# Shaping a minibinder for Verticillium phosphoacetylglucosamine mutase

The target was phosphoacetylglucosamine mutase from Verticillium.

Target sequence: MDAKFLAASQKHPIVEGHTFKYGTAGFRMNSDLLDGVTFRVGLLAGLRSRKLGATIGVMVTASHNPAEDNGVKVVDPQGDMLEQDWEAHATQLVNSKSHEALLETYKELAAKLKIDLSATGRVVFGRDTRPSGHKLAIALADSLDATDIQSVDSVALTFAVVEIARENKSRWFKVHVGHDSQGRLGAR

Starting binder sequence: MEIIDEKNFNKMSEEDKEIYRELNEKSEKVLELFFKRGDFDAVDIFVKAIREKDLEKAYEEIGYGDDEDEKEILKDLYYFVRKKILGE

A model of the two together, with the target as the first chain:
Amino acid sequence: MDAKFLAASQKHPIVEGHTFKYGTAGFRMNSDLLDGVTFRVGLLAGLRSRKLGATIGVMVTASHNPAEDNGVKVVDPQGDMLEQDWEAHATQLVNSKSHEALLETYKELAAKLKIDLSATGRVVFGRDTRPSGHKLAIALADSLDATDIQSVDSVALTFAVVEIARENKSRWFKVHVGHDSQGRLGAR
Amino acid sequence: MEIIDEKNFNKMSEEDKEIYRELNEKSEKVLELFFKRGDFDAVDIFVKAIREKDLEKAYEEIGYGDDEDEKEILKDLYYFVRKKILGE
């Protein structure tokens, strides 16, 4: 775990010179700051899933914010907000000052909260079509893979709808979906 | 999955850009509803309902009984897709 954790964390560094706080809407900021934040939210979601023995949701969206912003928010079972103690744990993980301090904090939280790190866990992502959404989904997947949590990327509904339009060869598909030089999208 | 990139979006007419923006707005409302309810696997169910032309099956499988406001959110996206995207 330790070497895999550190290797994954190093792919998603926190931006220096910032202090982050998990609020009512989770973390929301310019998406250039979110890569390391999102990785660490994935670590928290995995711990929460193991603790509760349940699927945890993570929303990657920033409704009403400019396109260059995004956000990441943990969703408990039945859609409940994350409880306040766990908001503090999210904040602590995200503000860890090194990859090694992050790993130490992660282990300390698991021990303190009596979380069995061998227990199964499952996290499902919900995201929109913001350009940064794909990159942040990778950060989430990397954190969950490094900690042996099952991850499911719920591709944005918009993308699923465009895929349906392509399948049905609708007029809208021909106008609005790019195609490769071979006249087809996603050579099958 | 690459569907519509920035270059393709920028080539669209203003009317078509508005259709895409409205699709995104309605899709986000549906996604937020699913996560607000803890229905984390509902995206696949709803996509299948669009593909199979069966909104009522989506209501049944996800468990939207008599909550008219929630059913209206799904219905709004479903019929937008049928009419504006699929041309029905």

All structures here were computed rather than measured, so every effect on binding is a prediction.

## The surface around target Gly57

With F40E and I50V, the first trial's edits, the binder's predicted hold on the target loosened sharply. Binder Phe40, in a loop, had rested on target Thr55, Ile56, Gly57, Val75 and Val124, while Ile50 in helix 3 had met target Ile164. The variant could not be placed reliably. Putting a carboxylate on a largely nonpolar patch was probably costly, though the shorter valine may have contributed.

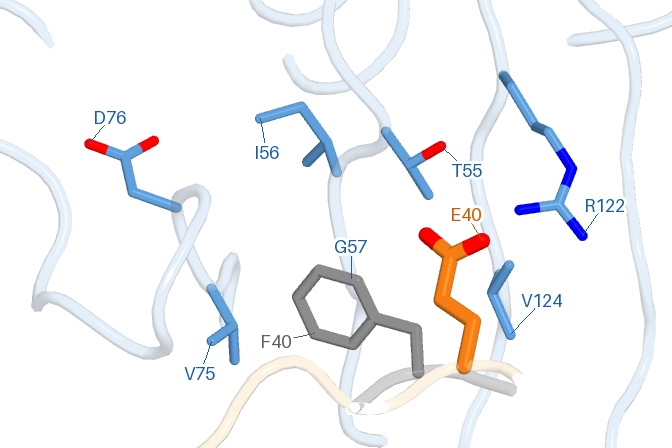
F40E is overlaid on the parent pose near target Gly57, Val75 and Val124, with the old side chain gray, the new one orange and target residues blue. Dashes in these pictures mark polar contacts in a single prediction; the text follows the consensus of the predictions, so the two can differ.

When E32K and K36E were introduced into helix 2, predicted binding improved. Binder Glu32 had hydrogen-bonded to target Ser63, whereas Lys32 only grazed target Met59. Binder position 36 brushed target Gln78 and Gly79 with either charge. These contacts did not explain the gain. Both edits entered the parent sequence, the best design so far and the basis for the next trial.

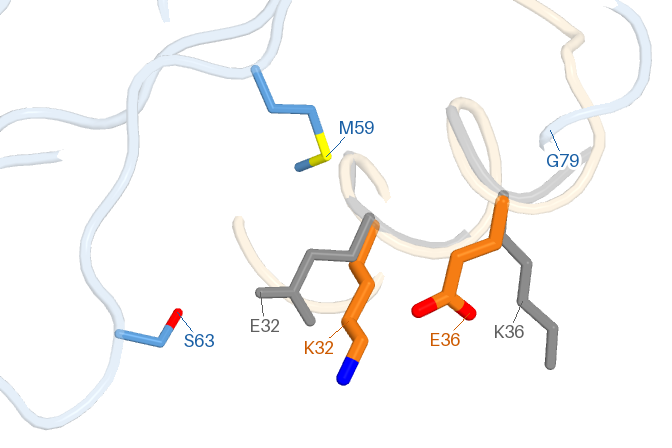
E32K and K36E are shown with target Met59, Ser63 and Gly79.

On introducing F35E and D41K, we saw much looser predicted binding. Binder Phe35 had covered target Gly57, Met59, Val124, Phe125 and Gly126, and binder Asp41 had formed a salt bridge with target Arg122. No dependable complex emerged. Either a buried charge at 35 or a lysine facing arginine could have been responsible, and both edits were discarded.

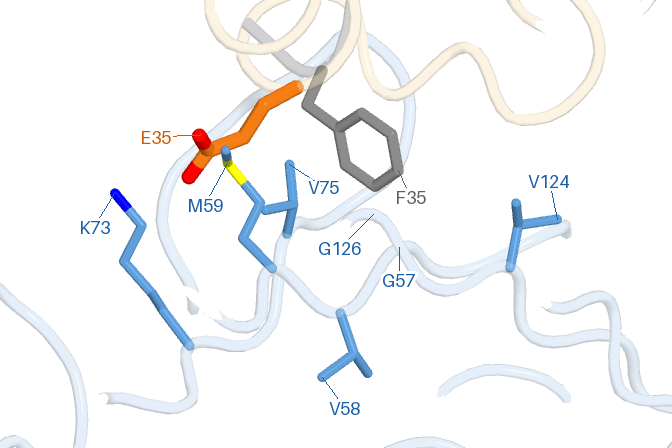
F35E is overlaid on the parent pose beside target Gly57, Met59, Val124 and Gly126.

With F40Y and R51K, the modelled hold loosened. Binder Tyr40 kept the phenylalanine's packing and added hydrogen bonds to the backbone of target Val75 and Asp76. Binder Lys51, like the arginine, lay against target Ile164 and paired with Glu167. Elsewhere, binder Asn24 lost its packing on target Thr158. The cause was unclear, but new hydrogen bonds need not be a net gain, since polar groups must shed water to form them. The parent sequence stood.

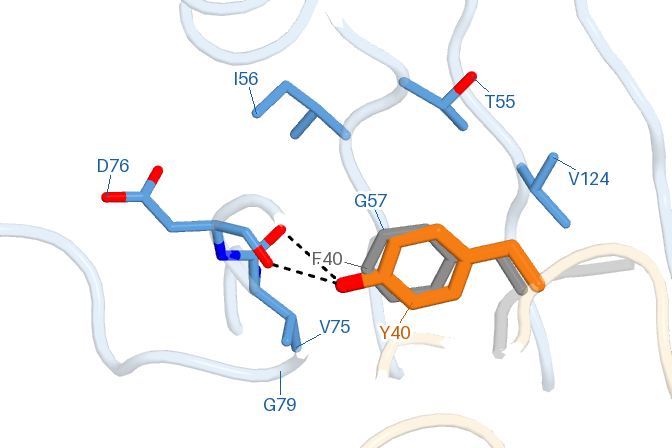
F40Y is shown with target Thr55, Gly57, Val75 and Asp76.

## The binder's N-terminus and central helices

When M1I and V43Q were introduced, binding was predicted to improve. Binder Met1 had leaned on target Phe159; Ile1 also reached Val155 and Leu185 and made a backbone hydrogen bond with Gly186. In helix 3, binder Val43 had packed against target Ser154 and Leu157. Gln43 kept the Leu157 contact and hydrogen-bonded to the backbone of Ser154 and Val155, suggesting that its longer, amide-tipped side chain suited this exposed loop. Either edit could have helped, and both were carried forward.

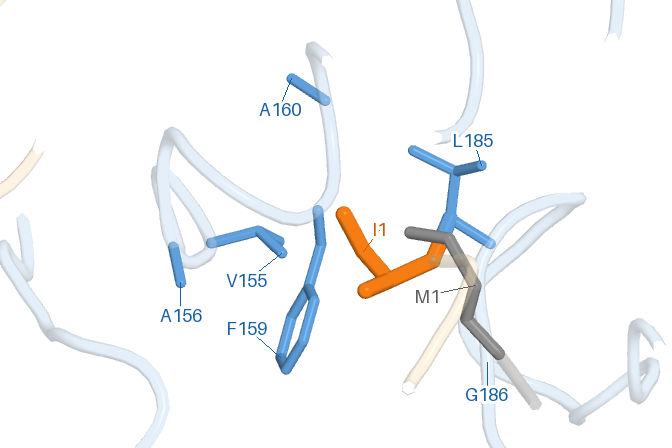
M1I is shown with target Val155, Phe159, Leu185 and Gly186, the old binder overlaid on the new pose.

On introducing L31M alone, we saw tighter predicted binding. Binder Leu31, in helix 2, had touched target Met59, Gly126 and Arg127. Met31 kept Met59 and Gly126 but exchanged Arg127 for Thr61. Nearby, binder Asn24 gained a hydrogen bond to target Thr129, while binder Ser27 lost one to target Thr158. The flexible, unbranched methionine probably fitted the target's strands better while preserving nonpolar bulk. It joined the parent sequence.

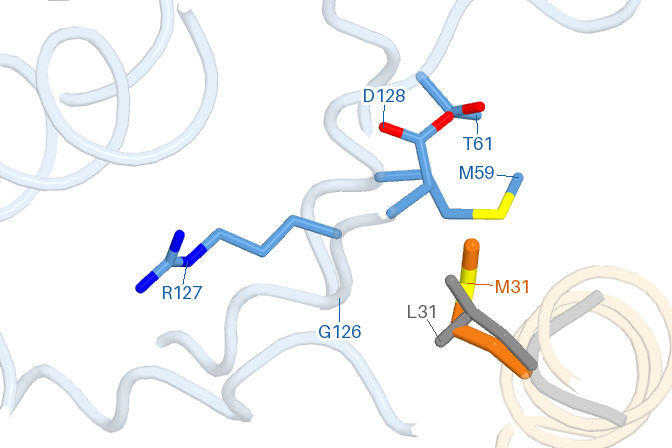
L31M is shown with target Met59, Thr61, Gly126 and Arg127.

With I1L and M31S, the computed hold loosened greatly. In the parent's model, binder Ile1 lay on target Val155 and Glu163 and bonded to the Asp180 backbone; Leu1 merely skimmed Gly186. Binder Ser31 gave up the methionine's packing, and binder Glu28 lost hydrogen bonds to target Thr61 and Ser63. Serine was probably too small for the space, but both edited sites lost contact, and neither edit was kept.

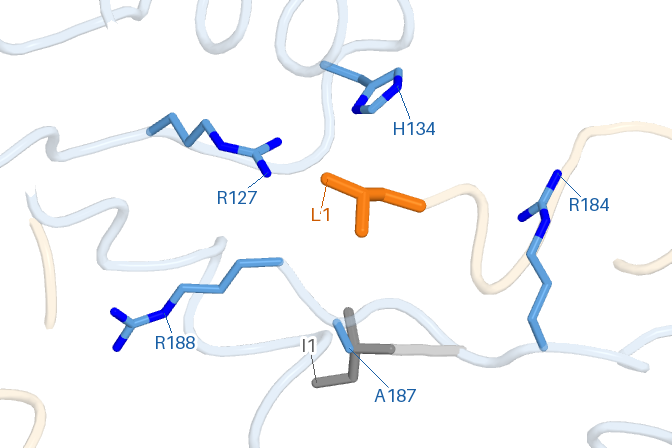
I1L is shown with target Arg184, Ala187 and Arg188, the old binder overlaid on the new pose.

When E2K and R51W were introduced, predicted binding weakened greatly. Binder Glu2 had touched target Val177, Gly186 and Ala187, whereas Lys2 found no lasting partner. Binder Trp51 still met target Ile164 and Glu167 but, being uncharged, could not form the arginine's salt bridge. The binder also shifted on the target, perhaps to accommodate the bulky ring. The pair was rejected.

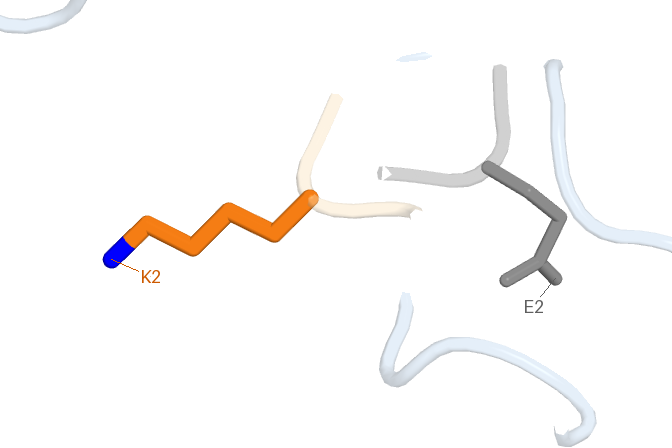
E2K is shown with the old binder overlaid on the new pose and no target residue near enough to draw.

On introducing I4M and L23K, we saw far looser predicted binding. Binder Ile4 had nestled against target Val162 and Trp172, and binder Leu23, in helix 2, against target Thr158 and Val161. The variant's position on the target was uncertain. Methionine preserved nonpolar character, so the charge at 23 was the likelier, though unproven, cause. Neither edit was retained.

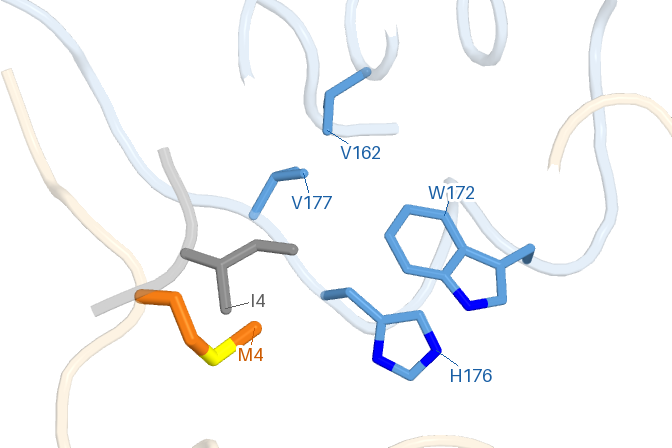
I4M is overlaid on the parent pose near target Val162 and Trp172.

With N8R and L23D, the predicted hold also loosened sharply. Binder Asn8, in helix 1, had only brushed target His176, Val177 and Gly178, while the aspartate removed the leucine that covered target Thr158 and Val161. Again no reliable complex was found, and the parent sequence stood. Charges of both signs had now fared badly at binder position 23, suggesting a need for a hydrophobic side chain, although each came with another edit.

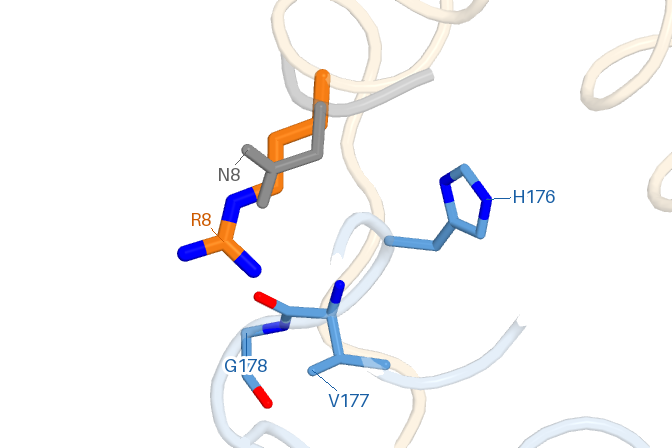
N8R is overlaid on the parent pose near target His176, Val177 and Gly178.

## Helix 2 against the target's strands

When F35V was introduced by itself, modelled binding weakened greatly. Binder Val35 touched the same target residues as Phe35, but the salt bridge from binder Asp41 to target Arg122 vanished, as did the bond from binder Gln43 to the target's Val155 backbone. Glycines such as target Gly57 and Gly126 leave backbone exposed for a flat ring to cover. Valine probably covered less of it, despite having the same neighbours, and Phe35 was retained.

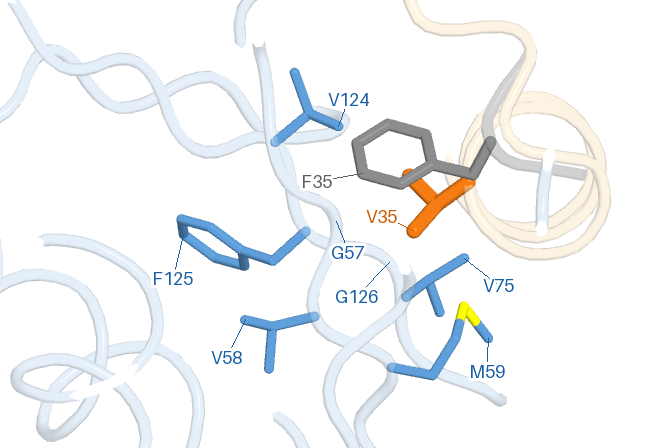
F35V is shown with target Gly57, Met59, Val124, Phe125 and Gly126.

On introducing M31A and F35M, we saw much looser predicted binding. Binder Ala31 lost the packing on target Met59, Thr61 and Gly126, only skimming Ser154 and Leu157. Binder Met35 kept most of the ring's partners but missed target Gly126, leaving it uncovered by either position. The pair was dropped; its result fitted a need for bulk at 31 and a ring at 35 without separating them.

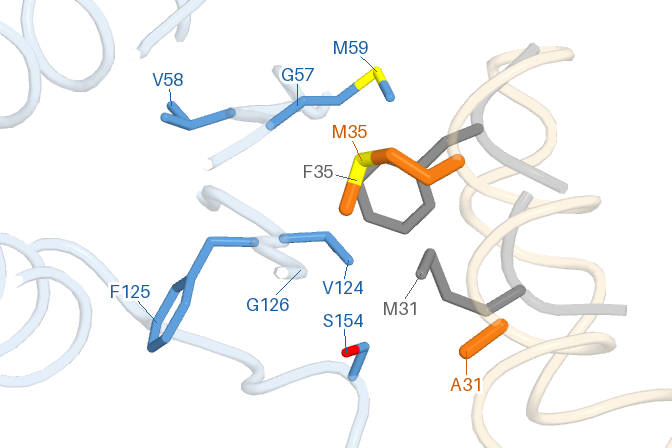
M31A and F35M are shown with target Gly57, Met59, Gly126 and Ser154.

## The N-terminal loop and the polar and aromatic contacts beyond it

With E2S and G65E, the predicted hold tightened. Binder Glu2 had lain along the target's C-terminal stretch. Ser2 instead hydrogen-bonded to Glu163 and Arg166 on a target helix, with its backbone also engaging Glu163. A small, neutral hydroxyl can partner either charge, whereas glutamate might be repelled by Glu163. Binder position 65 made no persistent target contact before or after, though an indirect effect remained possible. Both edits entered the parent sequence.

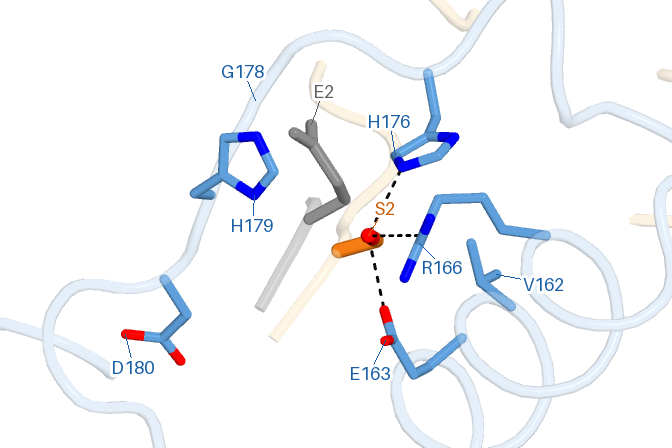
E2S is shown with target Glu163, Arg166 and Asp180.

When I4L and N8I were introduced, binding was predicted to weaken. Binder Leu4 kept target Val162 but traded Trp172 for Phe159, and binder Ile8, like the asparagine, only grazed the region around target His176. Binder Ser2 lost its hydrogen bonds to target Glu163, suggesting that the N-terminal loop had been displaced. The edits were set aside.

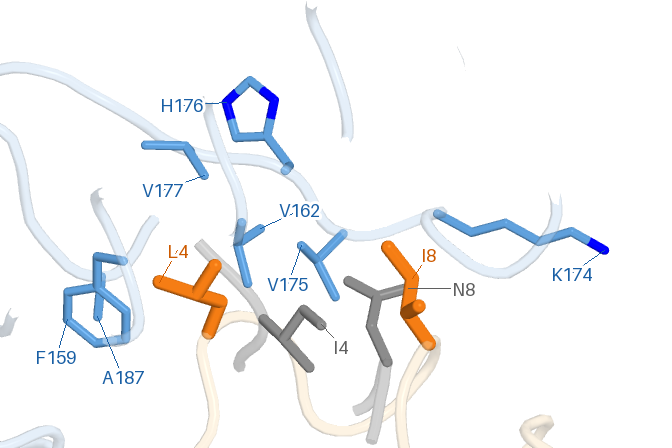
I4L and N8I are shown with target Phe159, Val162, Val175 and His176.

On introducing E28D alone, we saw looser predicted binding. Binder Glu28, in helix 2, had hydrogen-bonded to target Ser63 despite lying near the like charge of target Asp128. Asp28, one methylene shorter, lost the bond and stayed near that charge. It apparently paid the same penalty without the compensation, so glutamate remained.

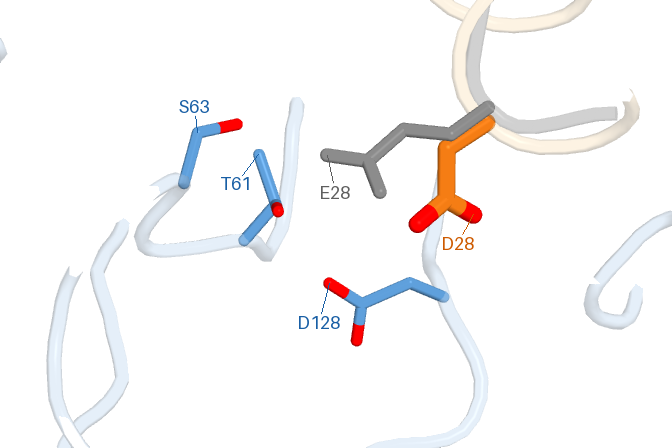
E28D is shown with target Thr61, Ser63 and Asp128.

With F40I and D41E, the computed hold loosened greatly. Binder Ile40 reached target Thr55 and Val124 but lost the ring's contacts with Ile56, Gly57 and Val75. Binder Glu41 preserved the salt bridge to target Arg122, so reduced packing at 40 was the more plausible cause. Hydrophobicity alone seemed insufficient there, and the parent sequence was unchanged.

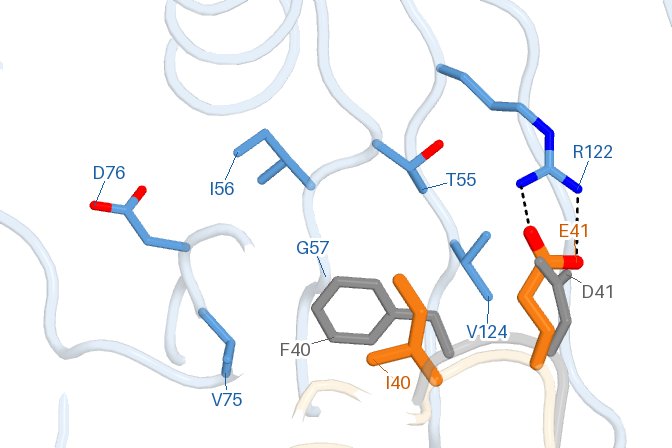
F40I and D41E are shown with target Gly57, Val75, Arg122 and Val124.

When I3L and Q43V were introduced, predicted binding weakened. Binder Ile3 had packed on target Phe159 and Asp180 and bonded to the Gly178 backbone; Leu3 moved to Phe173, and binder Ser2 again released target Glu163. Binder Val43 touched target Ser154 but could not make the glutamine's hydrogen bonds. Either loss could have mattered, and neither edit was adopted.

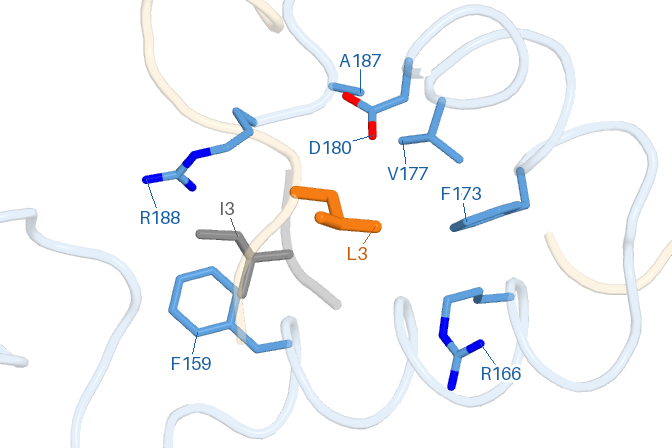
I3L is shown with target Phe159, Phe173 and Asp180.

On introducing S2E and M12L, we saw looser predicted binding. Binder Glu2 left target Glu163 and Arg166 and made backbone hydrogen bonds with His176 and Val177 instead. Binder position 12 only brushed target Trp172 with either side chain. This supported serine as the useful part of the earlier E2S and G65E pair, without proving it. The parent sequence was kept.

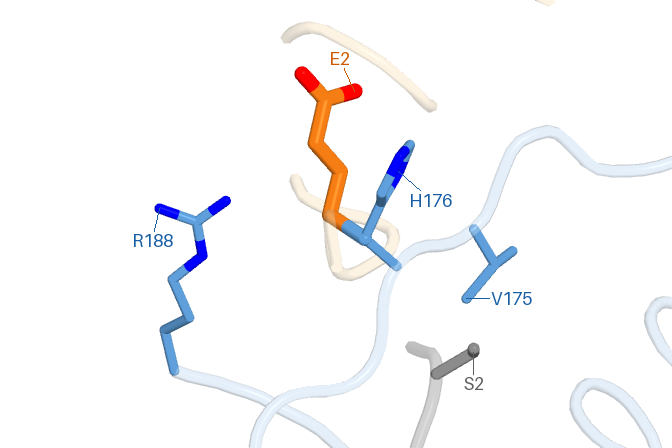
S2E is shown with target Val175, His176 and Arg188, the old binder overlaid on the new pose.

## The assembled interface

The best design carried M1I, E2S, L31M, E32K, K36E, V43Q and G65E. It had a confidently modelled interface and was predicted to bind far better than the starting binder.

Final binder sequence: ISIIDEKNFNKMSEEDKEIYRELNEKSEKVMKLFFERGDFDAQDIFVKAIREKDLEKAYEEIGYEDDEDEKEILKDLYYFVRKKILGE

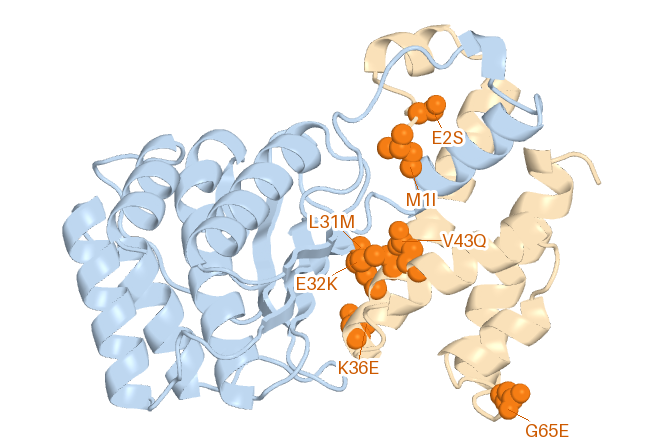
The final complex is shown with the target pale blue, the binder pale orange and side chains that differ from the start as orange spheres.

The predictions favored broad nonpolar coverage of the target's strands: phenylalanines at binder positions 35 and 40 around target Gly57, and methionine at 31 against target Met59 and Gly126. Along the target helix from Leu157 to Ala165, the best model placed hydrophobic binder side chains, including Leu23, Ile50 and Leu86. At the N-terminus, the favored designs had isoleucines at 1, 3 and 4, with a small hydroxyl at 2 facing target Glu163 and Arg166.

The preferred polar partners were binder Glu28 reaching target Ser63, an acid at 41 facing target Arg122, Gln43 bonding to the target's backbone, and Arg51 pairing with target Glu167. The predictions argued against charges at binder positions 23, 35 and 40, small residues at 31, loss of either phenylalanine ring, and shortening Glu28. Only the preferences at 28, 31 and 35 had support from single edits; the others rested on paired edits or modelled contacts.